The starting design was a 67-residue minibinder that laid its first strand alongside a strand of the target, a DUF3768 domain-containing protein from Hyphomicrobiales. All structures and binding effects described here were computed, and none was tested by experiment.

Target: MVEYPNKTAQARRRDLTPTERIKLLNDWLRMHGGGGRIAMTAGIAALEDELRNKVIAAVRGFDAFDDDNDPHGEHDCATIEVEDVSILFKIDYYDLTLSHHSPDHSDPDVTCRVLTLMLAEEY

Starting design: LLSSRWRYWFEVENEDPDDGDGAWLQPGHLREAEILSVERLSEDTYRLRVRFEGRNFIVILRREPHQ

The predicted pose of the binder on its target:
């Protein structure tokens, strides 16, 4: 088995809590598109390219997590306003067969991490 | 296959498990990507292998009815 380079090794450090590991993995997926899957609803896919590019840039650059909107510190979900469009991203954790939720959200070897980007009205 | 007349759920994953950077492939990139294979999974769902900017991706497209 081949592990992800630096990011996976970093997430497995013994001195990180499970929540800190989840946050790092979620941030990597959101910011870089790696370590998981990106899904876009039909509403997002149908946006004109220029607007969709701005939506994606806003998701990748989002840093306004706080105790109110992210009380568990996982960085797994947020609503973002881009021009006149309200969008939401949400990260879900499945087992590797996509049949059940993941048995350990902090372990990329047993988790299929999926970020879904959608219009807020589609939620 | 990728007609502008279809509405699509679009899902993508980097095919290389050792590459931790997915580069945020999106629907617009398919116009420039090399389509390596297309497999129909069901009446409305397709799996594509594509190559874009030196990376291979697995793309799932699921056609949805217009609203």
């Amino acid at each position: 088995m081949v592990e992800y380079p630096n990011k996976t090794a970093q997430a497995r450090r013994r001195d990180l809590t499970p929540t800190e590991r989840i946050k790092l993995l979620n941030d990597w997926l959101r910011m870089h598109g790696g370590g998981g899957r990106i899904a876009m609803t039909a509403g997002i896919a149908a946006l004109e390219d220029e607007l969709r590019n701005k939506v994606i840039a806003a998701v990748r650059g989002f840093d306004a997590f706080d105790d109110d909107n992210d009380p568990h510190g996982e960085h797994d979900c947020a609503t973002i306003e881009v021009e006149d469009v309200s969008i939401l991203f949400k990260i879900d954790y499945y087992d590797l067969t996509l049949s059940h939720h993941s048995p350990d959200h902090s372990d990329p070897d047993v988790t299929c991490r999926v970020l879904t980007l959608m219009l807020a009205e589609e939620y | 296959l990728l007609s502008s007349r279809w509405r699509y759920w679009f899902e993508v994953e980097n095919e290389d498990p050792d590459d931790g950077d997915g580069a945020w492939l999106q629907p617009g990139h398919l116009r420039e990507a090399e389509i390596l294979s297309v497999e129909r999974l069901s009446e409305d769902t397709y799996r594509l292998r594509v190559r874009f900017e030196g990376r291979n991706f697995i793309v799932i497209l699921r056609r949805e009815p217009h609203q």

Binder F10 and V12 formed backbone hydrogen bonds with target M40 and I38, while E11 and E13 made salt bridges with target R37. From the following loop, W24 nestled among target I38, M40, I56, V59 and L115, and Q26 hydrogen-bonded to target R52 and N53. Each trial mutated the working design, the best binder up to that point, and was compared with it.

In trial 1, Y8T with D19R was predicted to diminish binding sharply. In the first strand, threonine grazed the target much as tyrosine had, and the new loop arginine only brushed target W28. However, binder R7, W9 and V12 all lost packing contacts, suggesting a loosened strand, for which either mutation could have been responsible.

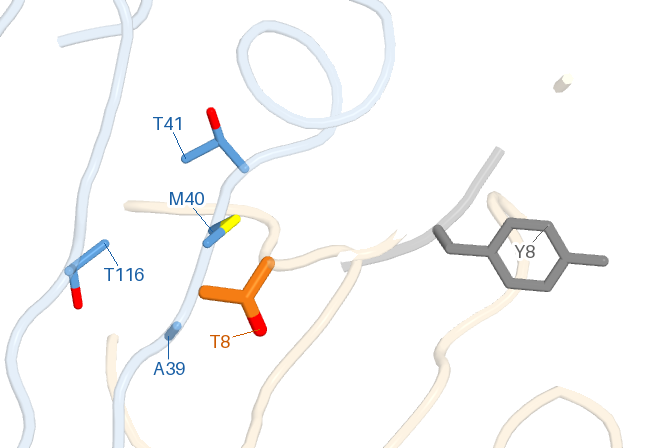
Y8T near target A39, M40, T41 and T116, with the old binder laid onto the new pose (old side chain gray, new orange, target residues blue). These views use one predicted model apiece and draw its polar contacts as dashes; a bond that most other predictions lack is treated as absent in the text.

Trial 2 combined W9A and E13Q, and computed binding went down. The tryptophan had covered target A39, T41 and T116. With alanine the pose shifted, and position 9 instead met target M40 and A42. Farther along the strand, glutamine still lay against target R37 but lacked the charge for a salt bridge. Either loss could have mattered.

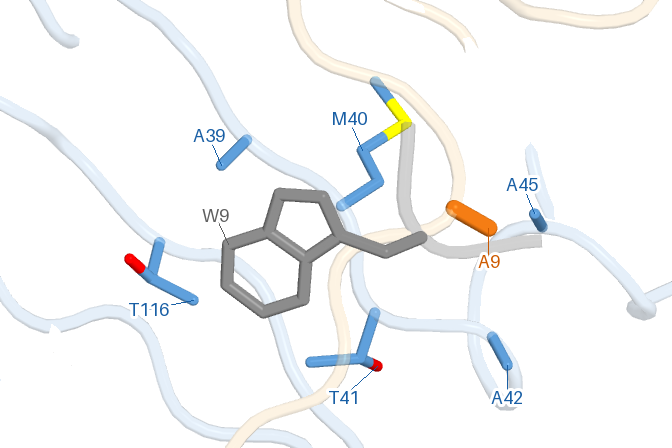
W9A with target A39, M40, T41, A42, A45 and T116.

Y8Q and G20S, in trial 3, were predicted to be strongly deleterious. No reliable bound structure emerged. The backbone of loop residue G20 had hydrogen-bonded to target W28, possibly in a shape that suited glycine, though the loss of the aromatic ring at position 8 was also a candidate.

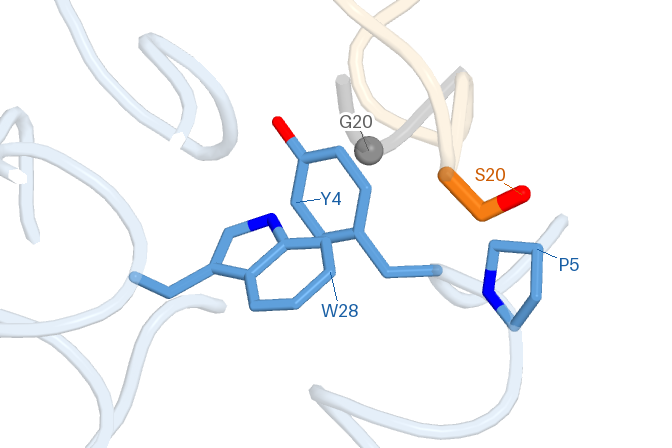
G20S laid onto the earlier pose, near target Y4, P5 and W28.

Trial 4 tested R31K in the binder's helix, which was predicted to be neutral. Lysine kept the salt bridge to target D49 and avoided arginine's close approach to the like-charged target R52. Either positive side chain apparently served, and the working design retained arginine.

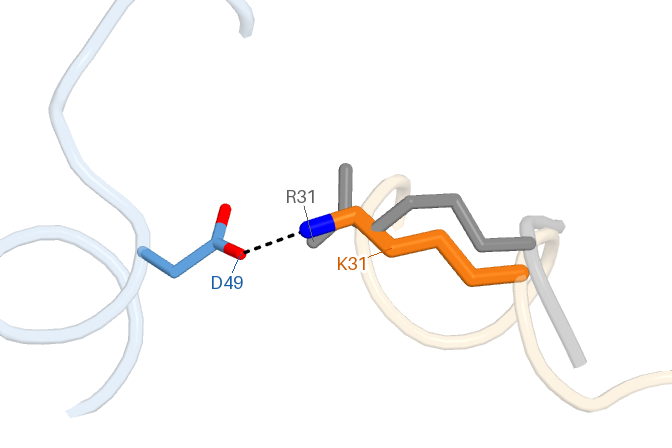
R31K and target D49.

With D18I and R31H in trial 5, computed binding went down steeply. The complex could not be modeled with confidence. D18, in the loop, had only skimmed target P5, while R31 had paired with target D49. Histidine is mostly uncharged and would probably weaken that pairing, but its effect was not separated from the isoleucine's.

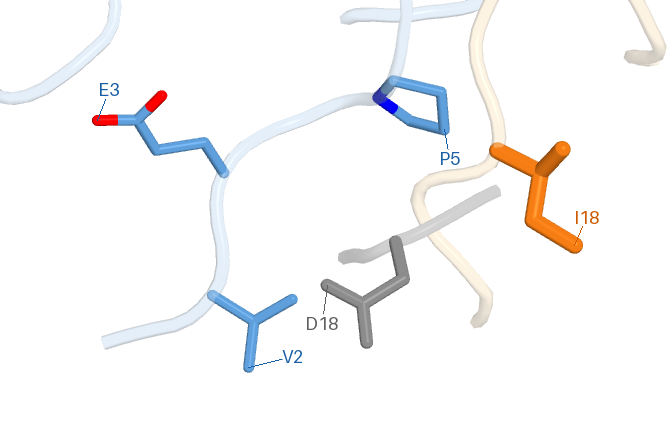
D18I laid onto the earlier pose, near target V2, E3 and P5.

F10L alone, in trial 6, was predicted to diminish binding greatly. Phenylalanine had both packed against target M40 and bonded to its backbone, whereas the leucine variant found no convincing placement. Since leucine can make the same backbone bond, the ring probably mattered, either against the target or in supporting the binder's strand.

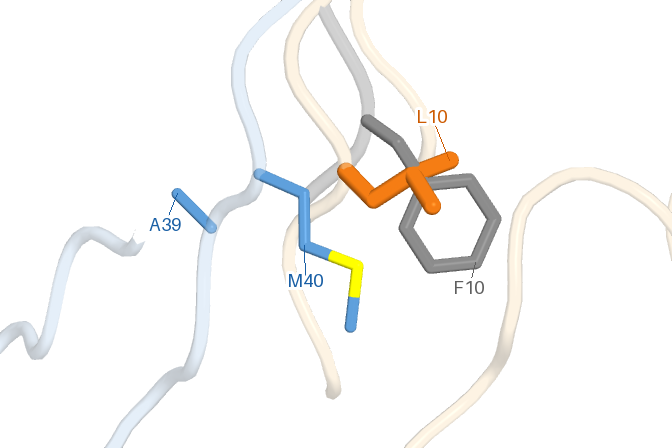
F10L with target A39 and M40.

Trial 7 paired Y8F with E64V and was predicted to be beneficial. Phenylalanine kept tyrosine's light contacts with target M40, T41, A42 and A45. In the fourth strand, valine packed against target A42, which glutamate had scarcely reached. Shedding a hydroxyl and a charge may have suited this largely nonpolar patch. Both mutations entered the working design.

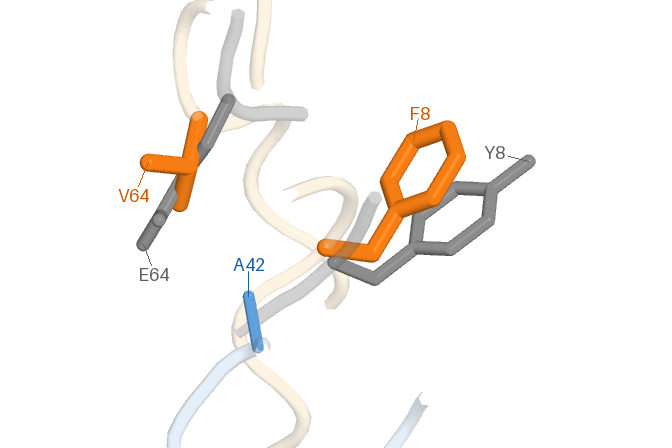
Y8F and E64V with target A42.

Computed binding went up in trial 8, with V12A and G28S. Alanine preserved the backbone bond to target I38 but gave up valine's packing there. In the helix, serine made only glancing contact with target D49 and R52, as glycine had. The contacts did not explain the gain, and both mutations were carried forward.

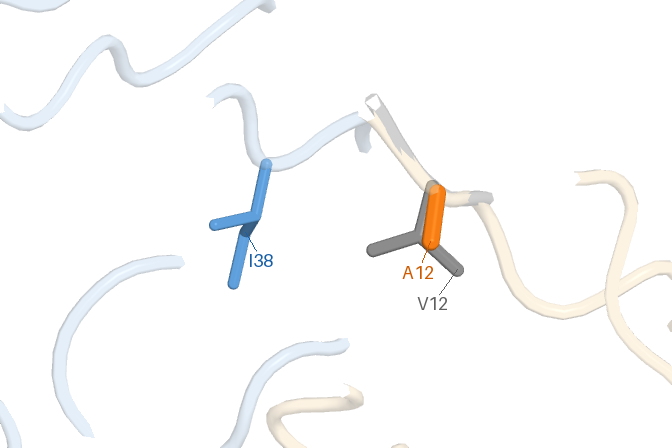
V12A and target I38.

Trial 9 introduced R7V and E13A, which were predicted to be deleterious. Both strand positions still touched their partners, target A42 and R37 respectively, but alanine could not form the salt bridge with R37. The pair also removed a positive charge at position 7, leaving the cause ambiguous.

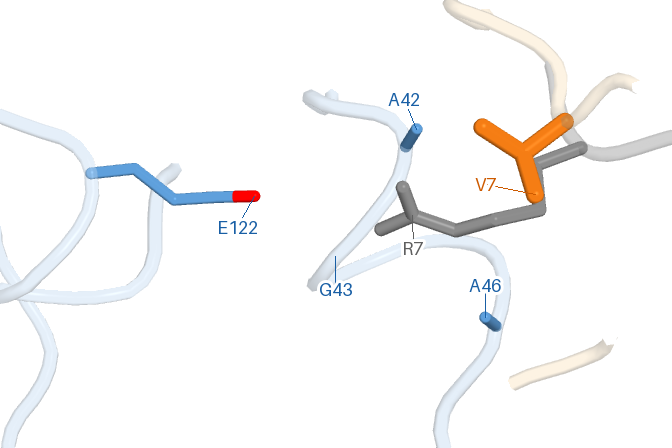
R7V with target A42, G43, A46 and E122.

In trial 10, R7M by itself was predicted to diminish binding. Methionine packed on target A42, as arginine and valine had, so that contact was evidently not enough. Arginine's charge may have complemented the nearby target E122, although no salt bridge was seen.

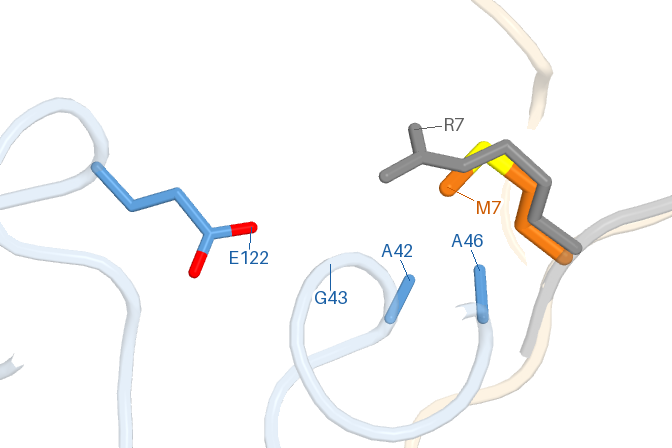
R7M with target A42, G43, A46 and E122.

E11D and P27V together sent computed binding far down in trial 11. The model gave no dependable docking. E11 had reached target R37 and A39, and P27 had rested on target A45 and R52. The shorter aspartate is a poor strand former, and valine lacks proline's rigidity at the start of the helix, so either might have disturbed the fit.

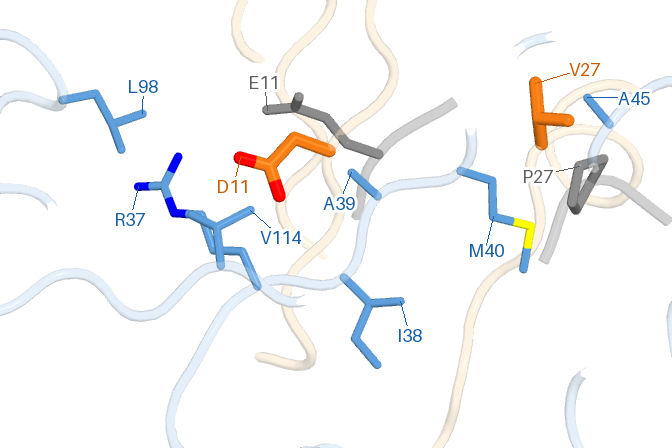
E11D and P27V with target R37, I38, A39, M40, A45, L98 and V114.

Trial 12, V64N, left computed binding about the same. Valine by then only grazed target A42, and asparagine made no lasting contact. This suggested that trial 7 owed more to Y8F or to removing the glutamate than to valine's packing. V64 stayed.

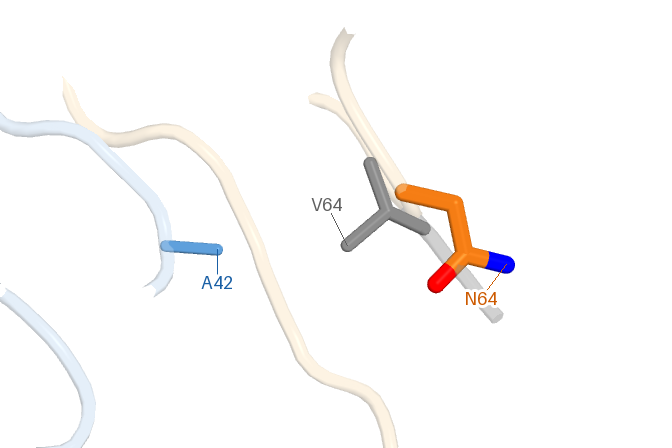
V64N and target A42.

For E13D with A23N, in trial 13, computed binding went down. Aspartate maintained both the packing and the salt bridge with target R37. In the loop, asparagine hydrogen-bonded to target R60, where alanine had brushed target H32 and G33. These contacts offered no clear reason for the decline.

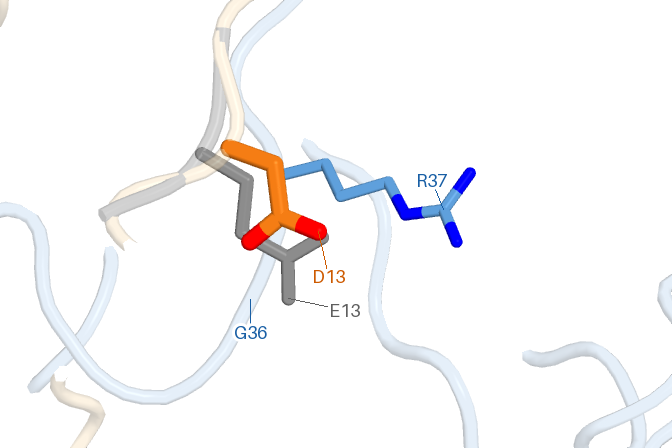
E13D with target G36 and R37.

Trial 14 made the single mutation E11I, which was predicted to boost binding. Isoleucine kept the packing on target A39 and gave up the salt bridge to target R37, which binder E13 still engaged. Binder F10 also lost its packing on target M40. A branched, nonpolar side chain that favors strands plausibly suited the spot over A39 better than a charged one. I11 joined the working design.

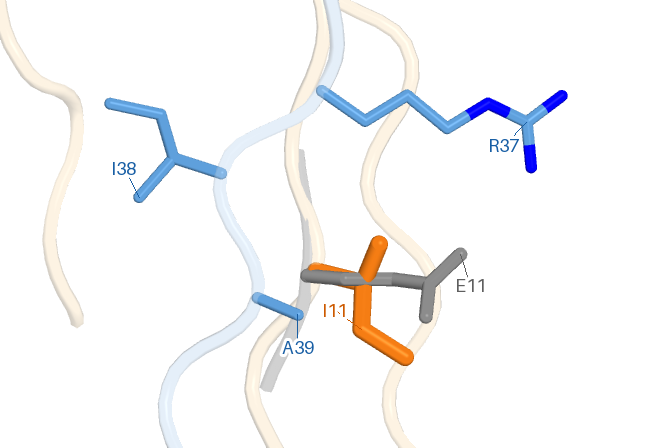
E11I with target R37, I38 and A39.

D21N, in trial 15, was predicted to be neutral. Both side chains lay in the loop in faint contact with target H32 and G34, so the charge seemed to contribute little. The mutation was not kept.

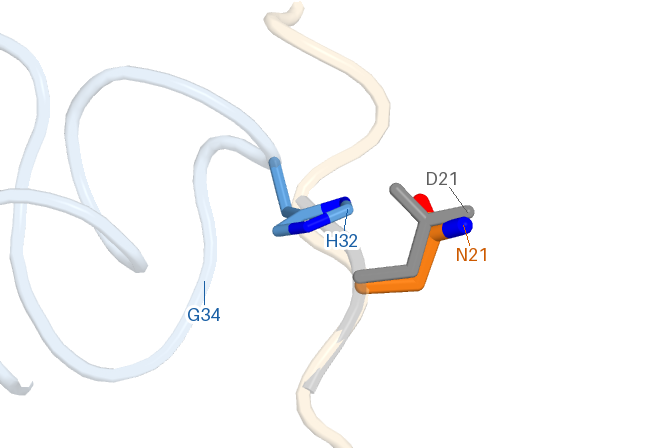
D21N with target H32 and G34.

In trial 16, A12M with Q26M was predicted to be severely deleterious. Methionine at position 12 restored packing on target I38. At position 26 it still touched target I56, but lost glutamine's contact with target M40 and its hydrogen bonds to target R52 and N53. Neighboring W24 and P27 lost their contacts with target V59 and A45. The missing hydrogen bonds were a plausible cause, though the bulk at position 12 could also have contributed.

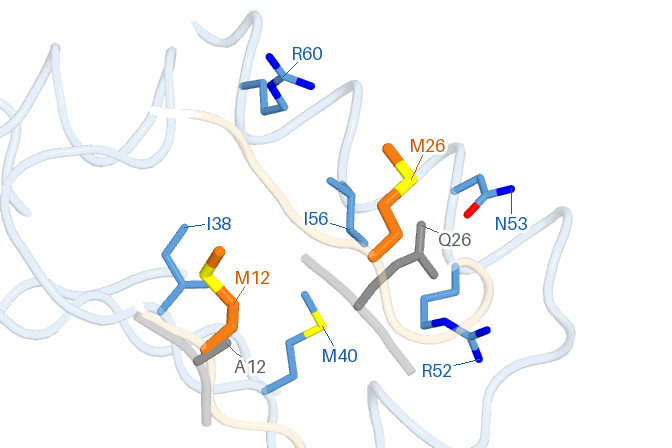
Q26M and A12M with target I38, M40, R52, N53, I56 and R60.

The best design overall came from trial 14 and carried Y8F, E11I, V12A, G28S and E64V. Its interface was modeled with confidence, and its computed binding was far above that of the start.

Final design: LLSSRWRFWFIAENEDPDDGDGAWLQPSHLREAEILSVERLSEDTYRLRVRFEGRNFIVILRRVPHQ

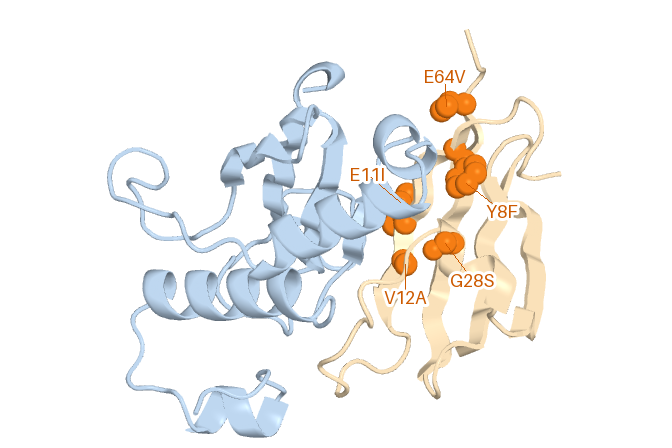
The final complex, with the target pale blue, the binder pale orange and the side chains that differ from the start as orange spheres.

The predictions favored a binder strand paired through positions 10 and 12 with the backbone of target M40 and I38, carrying arginine at 7, phenylalanine at 10 and isoleucine at 11. Beyond the strand, the best design anchored W24, which was never varied, in the target's hydrophobic pocket. Evidence from paired mutations, and so less certain, supported an aromatic ring at 8, W9 over target A39, T41 and T116, a small residue at 12, E13 against target R37, G20 beside target W28, Q26 bonding to target R52 and N53, and P27 against target A45. Arginine or lysine served at 31, opposite target D49, while positions 21 and 64 tolerated asparagine. The changes to avoid, by these predictions, were nonpolar replacements for R7, leucine at 10, and probably any that removed the strand's aromatic rings or the polar contacts of E13, Q26 and R31.